Target, a Lachnospiraceae protein of the phosphoadenosine phosphosulfate reductase family: MLCNNCKEELTQDNVYPSDRRYCADCGQKHALYLQERRQTLASLRDMNLESKIVQTRYFIRQAVMEFGLDKVYISYSGGKDSTVLSHIAKQMYPDILHLFSNTTNEYPETIRHIRWEKEENGTNLITVLPIDAKGEMWTFKKIIEHYGYPMFSK

Starting design, a 68-residue minibinder: QDVVRMSPEDFLALLRLHALARSEEIDPEEFRRLSRRTGRALARNGTDIRAVIAISPGGRAIPAELRQ

This is the structural model for those sequences.
Amino acid sequence: MLCNNCKEELTQDNVYPSDRRYCADCGQKHALYLQERRQTLASLRDMNLESKIVQTRYFIRQAVMEFGLDKVYISYSGGKDSTVLSHIAKQMYPDILHLFSNTTNEYPETIRHIRWEKEENGTNLITVLPIDAKGEMWTFKKIIEHYGYPMFSK
Amino acid sequence: QDVVRMSPEDFLALLRLHALARSEEIDPEEFRRLSRRTGRALARNGTDIRAVIAISPGGRAIPAELRQ
Repeated sequence: MLCNNCKEELTQDNVYPSDRRYCADCGQKHALYLQERRQTLASLRDMNLESKIVQTRYFIRQAVMEFGLDKVYISYSGGKDSTVLSHIAKQMYPDILHLFSNTTNEYPETIRHIRWEKEENGTNLITVLPIDAKGEMWTFKKIIEHYGYPMFSK
Repeated sequence: QDVVRMSPEDFLALLRLHALARSEEIDPEEFRRLSRRTGRALARNGTDIRAVIAISPGGRAIPAELRQ
């Protein structure tokens, strides 16, 4: 059996008691590395929300500056993550467009939330529906069955 | 106006675009192709959109090449 780090042969005399994948020397170094990493990750986790918000604002600003506000939209599902994104984006650009893709298989609660978001909260939002040339609205299942998983021919 | 109609095929392309925008392993040519297709479909229906900010939190901006 070899030490997972230095590849020296493990013996009863040199194996690290608390983690027998390593010799004593490498095991101790590995344990210290893990302890330091846990402390570092805890520190980053405590700051991560604020850092995430700053990063999100940066990406929104860059997209709007590069393309123009009238050319950008938020992909809005009504879920928690898209609601947080929507909130951040509207703080910066109150009239930014939101696009909801209605798969026709949405829960009634989601549809009510989308309606509330547009009508009561005043969010600039459009809904996209899959309607064929004959005026028939397709379910997501019908779309997948017809155009399918192997279908990304270019 | 408030509702945009899109063919089922174009709608699937739009959903794919949004899924790719959330992925770390994006084929850049597939992403560009879907962006162009969905942008044209939206423009034909009265919406002139060049980018998708589909950030769950990943914070991804979509390239500007959707306008003709």

The site centered on two target strands. Binder strand 1 paired with the target backbone from Thr127 to Ile131, and binder strand 2 with the backbone from Lys71 to Ser75. Between them, binder helix 1 set Phe11 among target Val128, Leu129, Pro130 and Ile143, while its His18 hydrogen-bonded to target Tyr73 and Ser75. All structures and binding effects described here were computed, with nothing measured.

The first design changed Asp2 to Ile and Leu17 to Glu, and the parent sequence was predicted to remain the better binder. Asp2, in the N-terminal loop, had formed a salt bridge with target Lys118. Isoleucine lay against target Ile126 instead, keeping the backbone hydrogen bond to target Thr127. Position 17, in helix 1, only grazed target Tyr73 either way. Binder Val4, Asp48 and Ile49 lost contacts while strand 2 gained some, so the cost could not be assigned to one mutation.

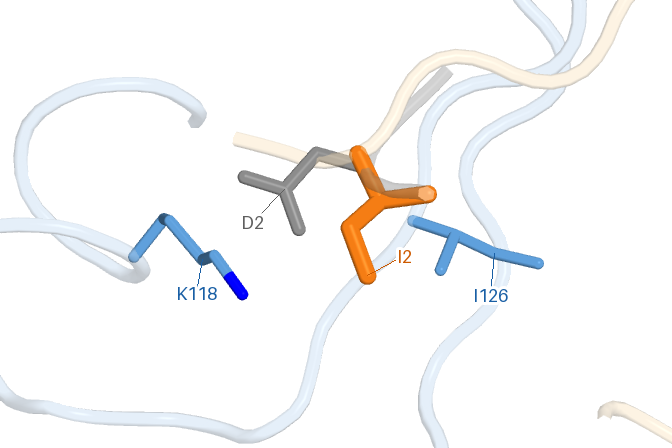
Asp2 to Ile near target Lys118 and Ile126, with the old side chain in gray, the new one in orange and target residues in blue. Throughout, dashed lines are the polar contacts of just the one model drawn; only those that persist from model to model count as bonds in the text.

Glu9 to Val, Thr47 to Val and Ile62 to Phe together were a probable wash. In helix 1, Val9 rested on target Tyr147 as the glutamate had. Val47, in the loop before strand 2, firmed up a marginal contact with target Ile126. In strand 3, where Ile62 had no consistent partner, phenylalanine reached target Arg37, Leu41 and Phe59. The extra hydrophobic contact brought no evident net benefit.

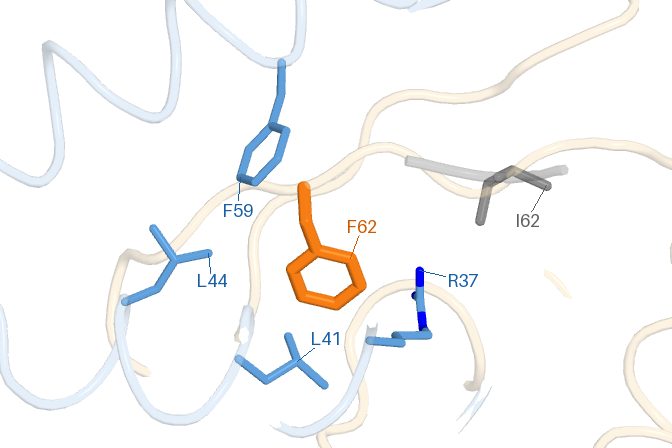
Ile62 to Phe, with the old binder overlaid on the new pose, near target Arg37, Leu41, Leu44 and Phe59.

Carrying Asp2 to Phe, Arg5 to Gln and Pro57 to Ser, the binder formed a modelled interaction about as strong as the parent's. Gln5 kept strand 1's contact with target Ile131, while Ser57, in strand 2, gave up the proline's contact with target Asp81. Phe2, like Ile2, traded the salt bridge to target Lys118 for packing against target Ile126. That bridge therefore seemed dispensable, and its loss alone was an unlikely explanation for the earlier setback.

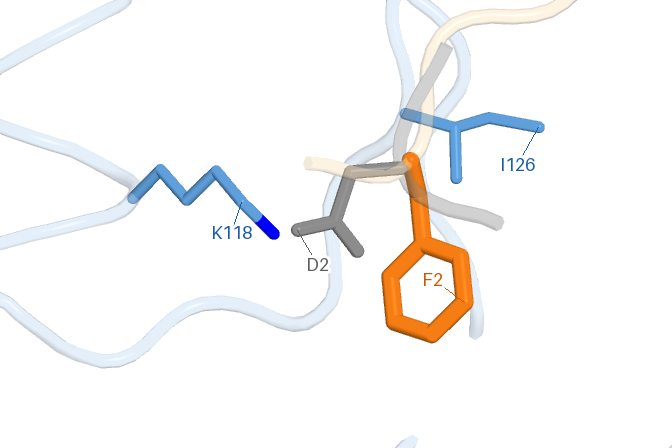
Asp2 to Phe, with the old binder overlaid on the new pose, near target Lys118 and Ile126.

The binder was next altered by Arg32 to Glu and Ile55 to Pro, and its predicted grip tightened. Position 32, in helix 2, stayed clear of the target. In strand 2, Ile55 had touched only target Leu85, whereas proline also met target Asp81 and Ser82. Binder Ala19 picked up target Phe152 as well. I suspect the compact ring suited the surface and restrained the backbone, although an indirect effect of Glu32 could not be excluded. Both mutations entered the parent sequence.

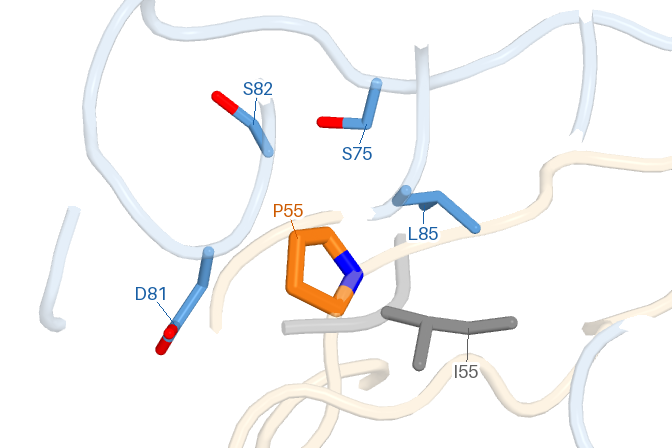
Ile55 to Pro, with the old binder overlaid on the new pose, near target Ser75, Asp81, Ser82 and Leu85.

With Glu9 to Tyr and Ser23 to Arg, the design was expected to match the parent as a binder. Tyr9 lay on target Tyr147, as glutamate and valine had, suggesting that this contact was indifferent to side-chain chemistry. In the loop after helix 1, Ser23 had no lasting contact, and the longer arginine merely brushed target Leu41 and Ser153.

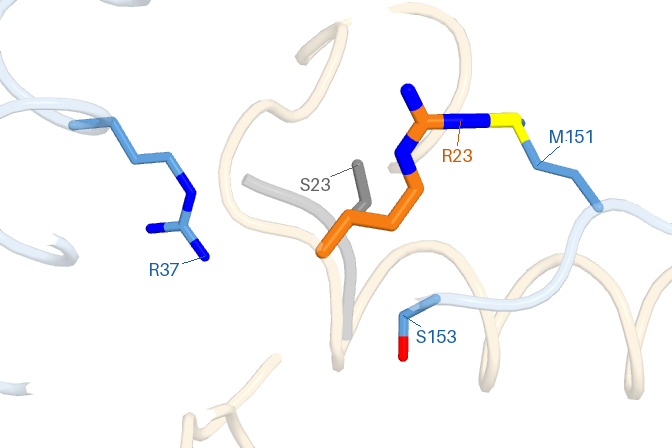
Ser23 to Arg near target Arg37, Met151 and Ser153.

For Pro28 to Glu, Ala54 to His and Ile62 to Arg, the prediction was little change. Position 28, in helix 2, engaged nothing before or after. In strand 2, histidine packed against target Ser75, which alanine had only skimmed, while Arg62 lost the contact that isoleucine made with target Leu41 in this parent. Elsewhere, binder Ala61 gained a hydrogen bond to target Thr56, and binder His18, Ala51 and Ile53 each shed a contact. Gains and losses may have cancelled.

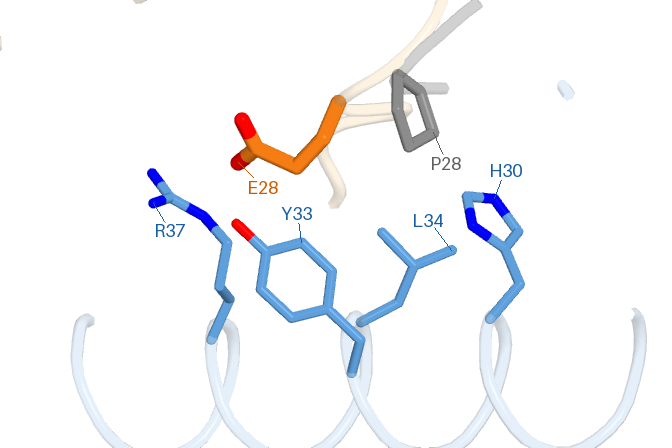
Pro28 to Glu near target His30, Tyr33, Leu34 and Arg37.

With Ile62 to Val alone, the computed interaction was about level with the parent's. One carbon shorter, valine no longer reached target Leu41. As a single mutation, it was good evidence that this strand 3 contact contributed little.

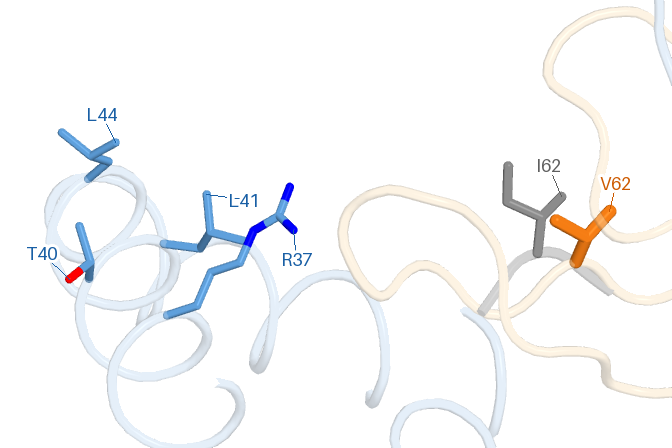
Ile62 to Val near target Arg37, Thr40, Leu41 and Leu44.

Leu20 to Ile and Arg22 to Tyr left the modelled grip much as it was. Both positions lay at the end of helix 1, and neither held a steady contact with either side chain, which probably explained the tolerance. The only addition was binder Ile53 against target Val72.

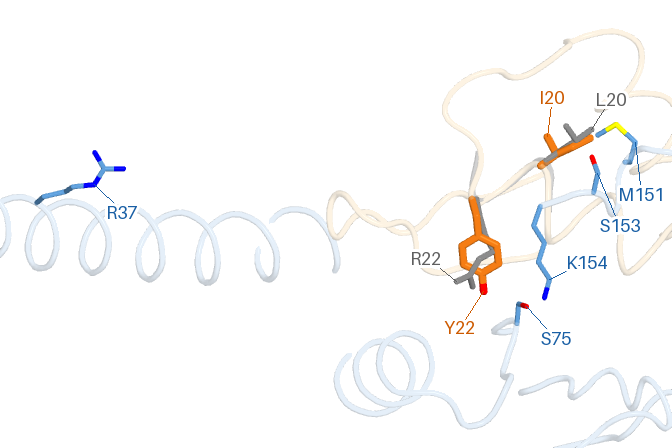
Arg22 to Tyr and Leu20 to Ile near target Arg37, Ser75, Met151, Ser153 and Lys154.

A design with Leu15 to Asn, Ile49 to Tyr and Gly59 to Val was predicted to bind about as well as the parent. In helix 1, Asn15 kept the contact with target Phe140 and exchanged packing on target Thr103 for a hydrogen bond to target Ser101, perhaps offsetting the cost of a polar group there. In the loop before strand 2, Tyr49 covered target Lys71, Val72 and Tyr73 as isoleucine had, and added target Asp70 and Leu97. Val59, in strand 3, grazed target Phe59, where glycine had no partner. Helix 1 gained contact with target Phe140 but lost target Pro150 and Phe152.

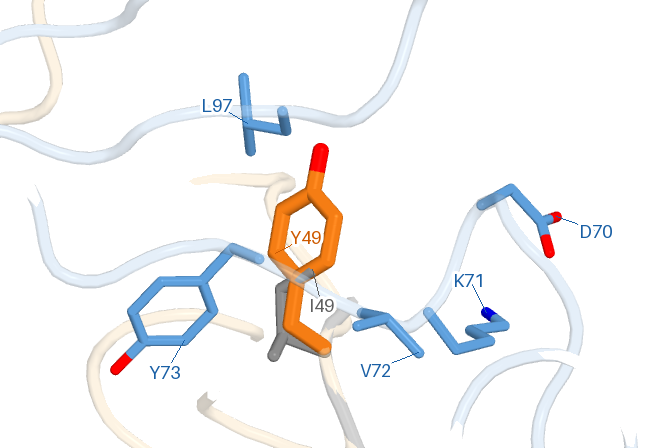
Ile49 to Tyr near target Asp70, Lys71, Val72, Tyr73 and Leu97.

Ala19 to Asn with Glu25 to Ser probably made no real difference. Asn19, in helix 1, kept alanine's contact with target Phe152 and added target Met151, though its amide found no hydrogen bond to the target. In the following loop, Ser25 dropped a faint contact with target Arg37. Both changes seemed too peripheral to matter.

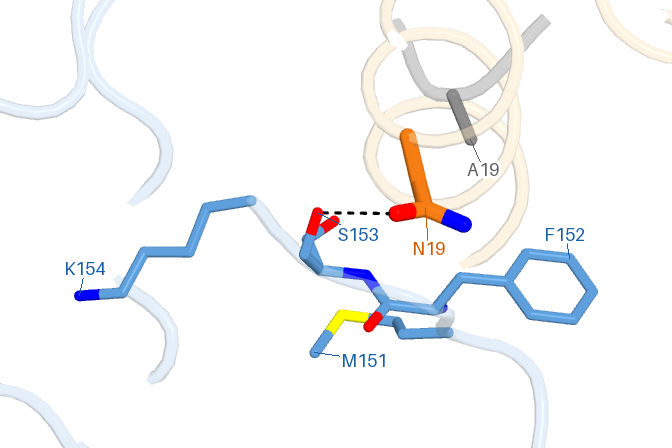
Ala19 to Asn near target Met151, Phe152, Ser153 and Lys154.

Carrying Arg60 to Tyr, the binder made a predicted interaction comparable to the parent's. From strand 3, arginine had packed against target Leu44 and Arg45 and hydrogen-bonded to the Leu44 backbone. Tyrosine settled against target Lys52 and Thr56 instead, and binder Ala51 lost target Val72. Aromatic packing apparently substituted for the arginine's contacts without improving on them.

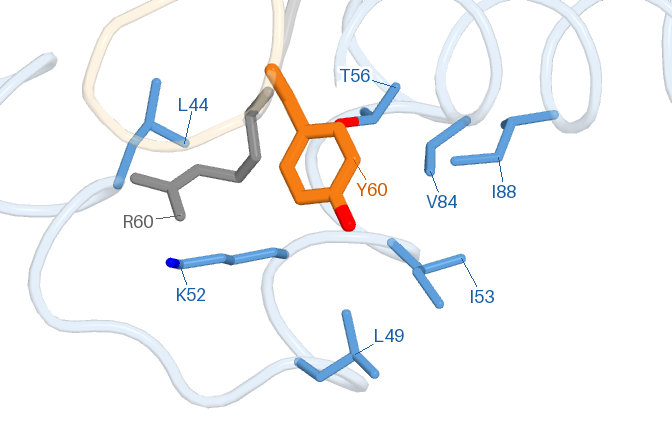
Arg60 to Tyr near target Leu44, Lys52, Thr56 and neighboring residues.

The binder then took Val3 to Ile, Glu25 to Ile and Ala61 to Ser, and its computed hold was essentially unchanged. In strand 1, Ile3 added target Thr127 to valine's contact with target Leu129. Loop residue 25 swapped a glancing contact with target Arg37 for one with Arg38. In strand 3, Ser61 packed against target Leu85, which alanine had only approached. These modest adjustments presumably left the strand pairing undisturbed.

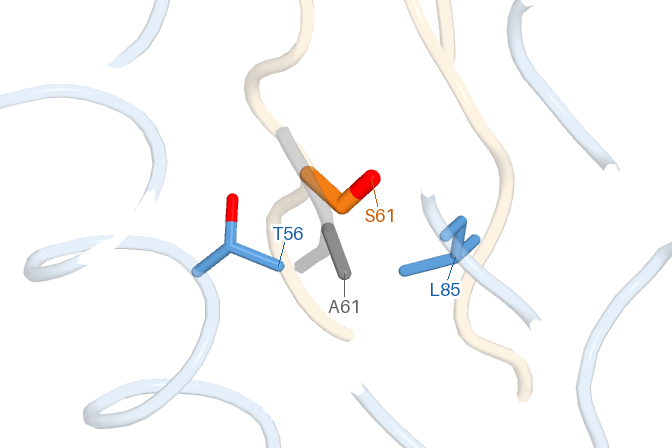
Ala61 to Ser near target Thr56 and Leu85.

Against a design with Glu25 to Asp, Pro28 to Thr and Ala51 to Asp, the parent was predicted to be the better binder. Asp25 lost the faint contact with target Arg37, and Thr28, in helix 2, brushed target Arg21 and Tyr22. In strand 2, Ala51 had nestled against target Phe67 and Val72, with backbone hydrogen bonds to target Lys71 and Tyr73. Aspartate kept none of this, only packing against Lys71. The pose shifted, and binder Val4, Asp48 and Ile49 lost contacts. Since positions 25 and 28 had tolerated other changes, the likeliest cause was a carboxylate at a hydrophobic, strand-paired position.

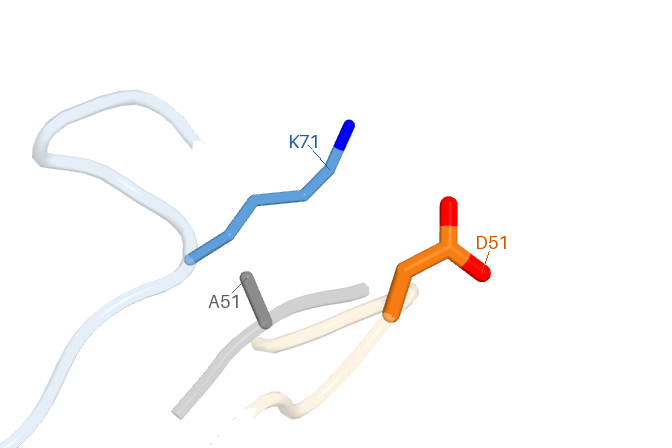
Ala51 to Asp, with the old binder overlaid on the new pose, near target Lys71.

Arg50 to Pro was a probable improvement. In the loop entering strand 2, arginine had packed against target Phe67 and Lys71 and made a backbone hydrogen bond to the latter. Proline kept only the Lys71 packing, but binder Arg22 gained hydrogen bonds to target Ser75, and binder Ile53 reached target Val72. The local contacts did not explain the gain. Proline may have preorganized the loop, or it may have helped to remove a positive charge beside the lysine. Pro50 was carried forward.

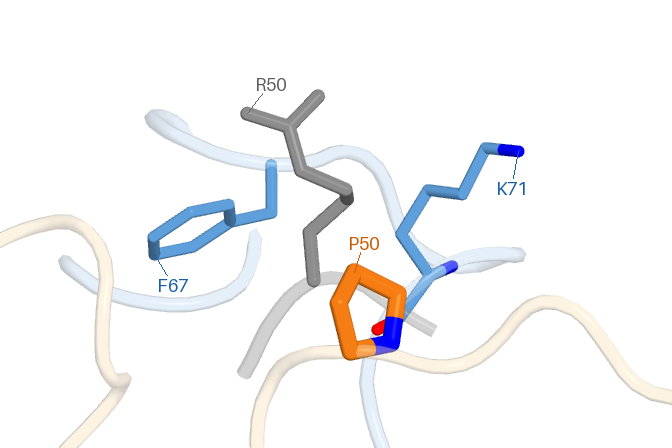
Arg50 to Pro near target Phe67 and Lys71.

With Met6 to Phe, the modelled interaction was weaker than the parent's. This strand 1 position kept its packing against target Val128 and its backbone hydrogen bonds to target Leu129 and Ile131. The only loss was binder Asp48 against target Lys71, so the contacts gave no clear reason. A rigid ring may have fitted less comfortably than flexible methionine.

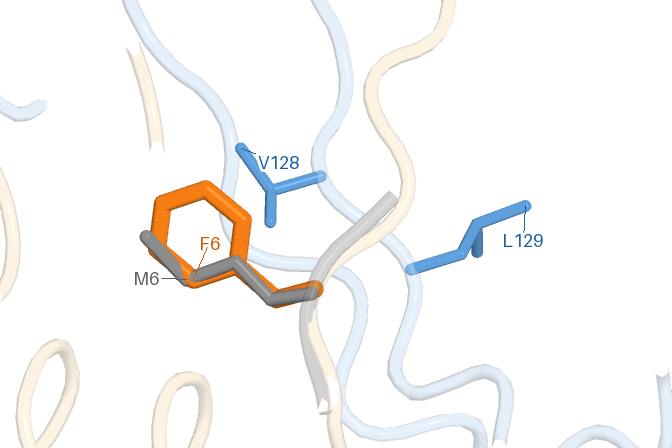
Met6 to Phe near target Val128 and Leu129.

The binder was altered by Pro50 to Glu, Val52 to Thr and Gly58 to Thr, and its predicted grip loosened. Glu50 restored the backbone hydrogen bond to target Lys71 and the packing against target Phe67. In strand 2, Thr52 added a hydrogen bond to target Tyr73, against which valine had simply packed. In the turn before strand 3, Thr58 met target Leu41 and Leu44, whereas glycine had skimmed target Lys52 and Gln55. Contacts also grew elsewhere, so they did not account for the result. Giving up proline's rigidity or glycine's freedom to turn could have been costly.

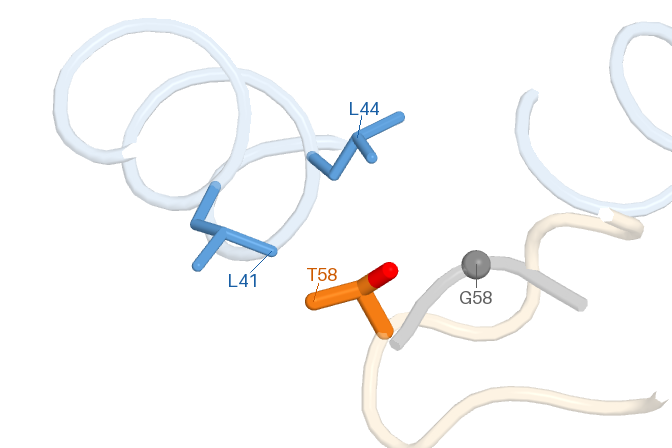
Gly58 to Thr, with the old binder overlaid on the new pose, near target Leu41 and Leu44.

With Val52 to Ala, Ile62 to Arg and Glu65 to Arg, the design was predicted to outperform the parent. Ala52 still packed against target Tyr73, and position 62 had no stable contact before or after. In strand 3, Arg65 kept glutamate's contact with target Phe67 and added a salt bridge to target Glu66. Binder Ile49, Pro50 and Pro55 gained packing, while binder Arg22 lost its bonds to target Ser75 and binder Leu42 left target Leu99. Replacing a like charge with an opposite one beside Glu66 was the most plausible benefit, though it was never tested alone. All three mutations were kept.

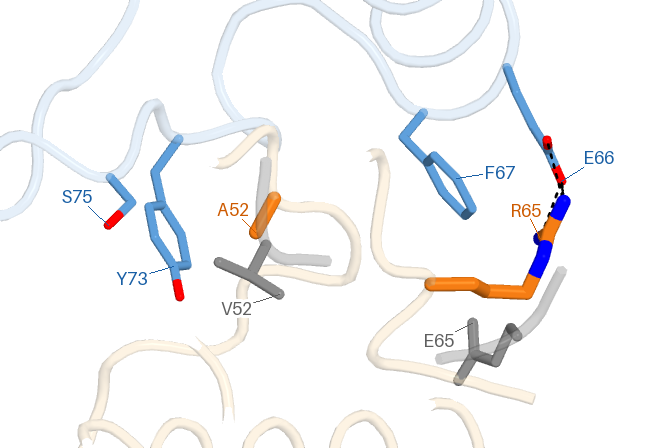
Glu65 to Arg and Val52 to Ala near target Glu66, Phe67, Tyr73 and Ser75.

That design was the best overall, with a confidently modelled interface and far better predicted binding than the start. It carried Arg32 to Glu, Arg50 to Pro, Val52 to Ala, Ile55 to Pro, Ile62 to Arg and Glu65 to Arg.

Final sequence: QDVVRMSPEDFLALLRLHALARSEEIDPEEFERLSRRTGRALARNGTDIPAAIAPSPGGRARPARLRQ

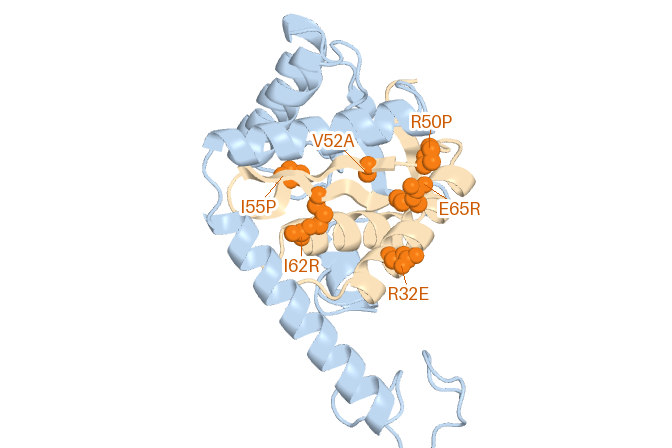
The final complex, with the target in pale blue, the binder in pale orange and side chains that differ from the start as orange spheres.

For this target, the predictions favor a binder that pairs with both strands, through binder Asp2, Val4 and Met6 along target Thr127 to Ile131, and binder Ala51 and Ile53 along target Lys71 to Ser75. Hydrophobic Phe11 and Ile53 and hydrogen-bonding His18 appeared to anchor the interface, although none was mutated. The models prefer methionine to phenylalanine at binder position 6 and proline to arginine at 50. With less certainty, they favor a small nonpolar residue at 51, proline at 55 against target Asp81, Ser82 and Leu85, and a positive charge at 65 facing target Glu66. Binder positions 9, 60 and 62 accepted varied chemistry, and extra contacts at the rim brought no clear predicted gain. The changes to avoid are aspartate at 51, phenylalanine at 6, and the combinations that replaced Asp2 and Leu17, or Pro50, Val52 and Gly58.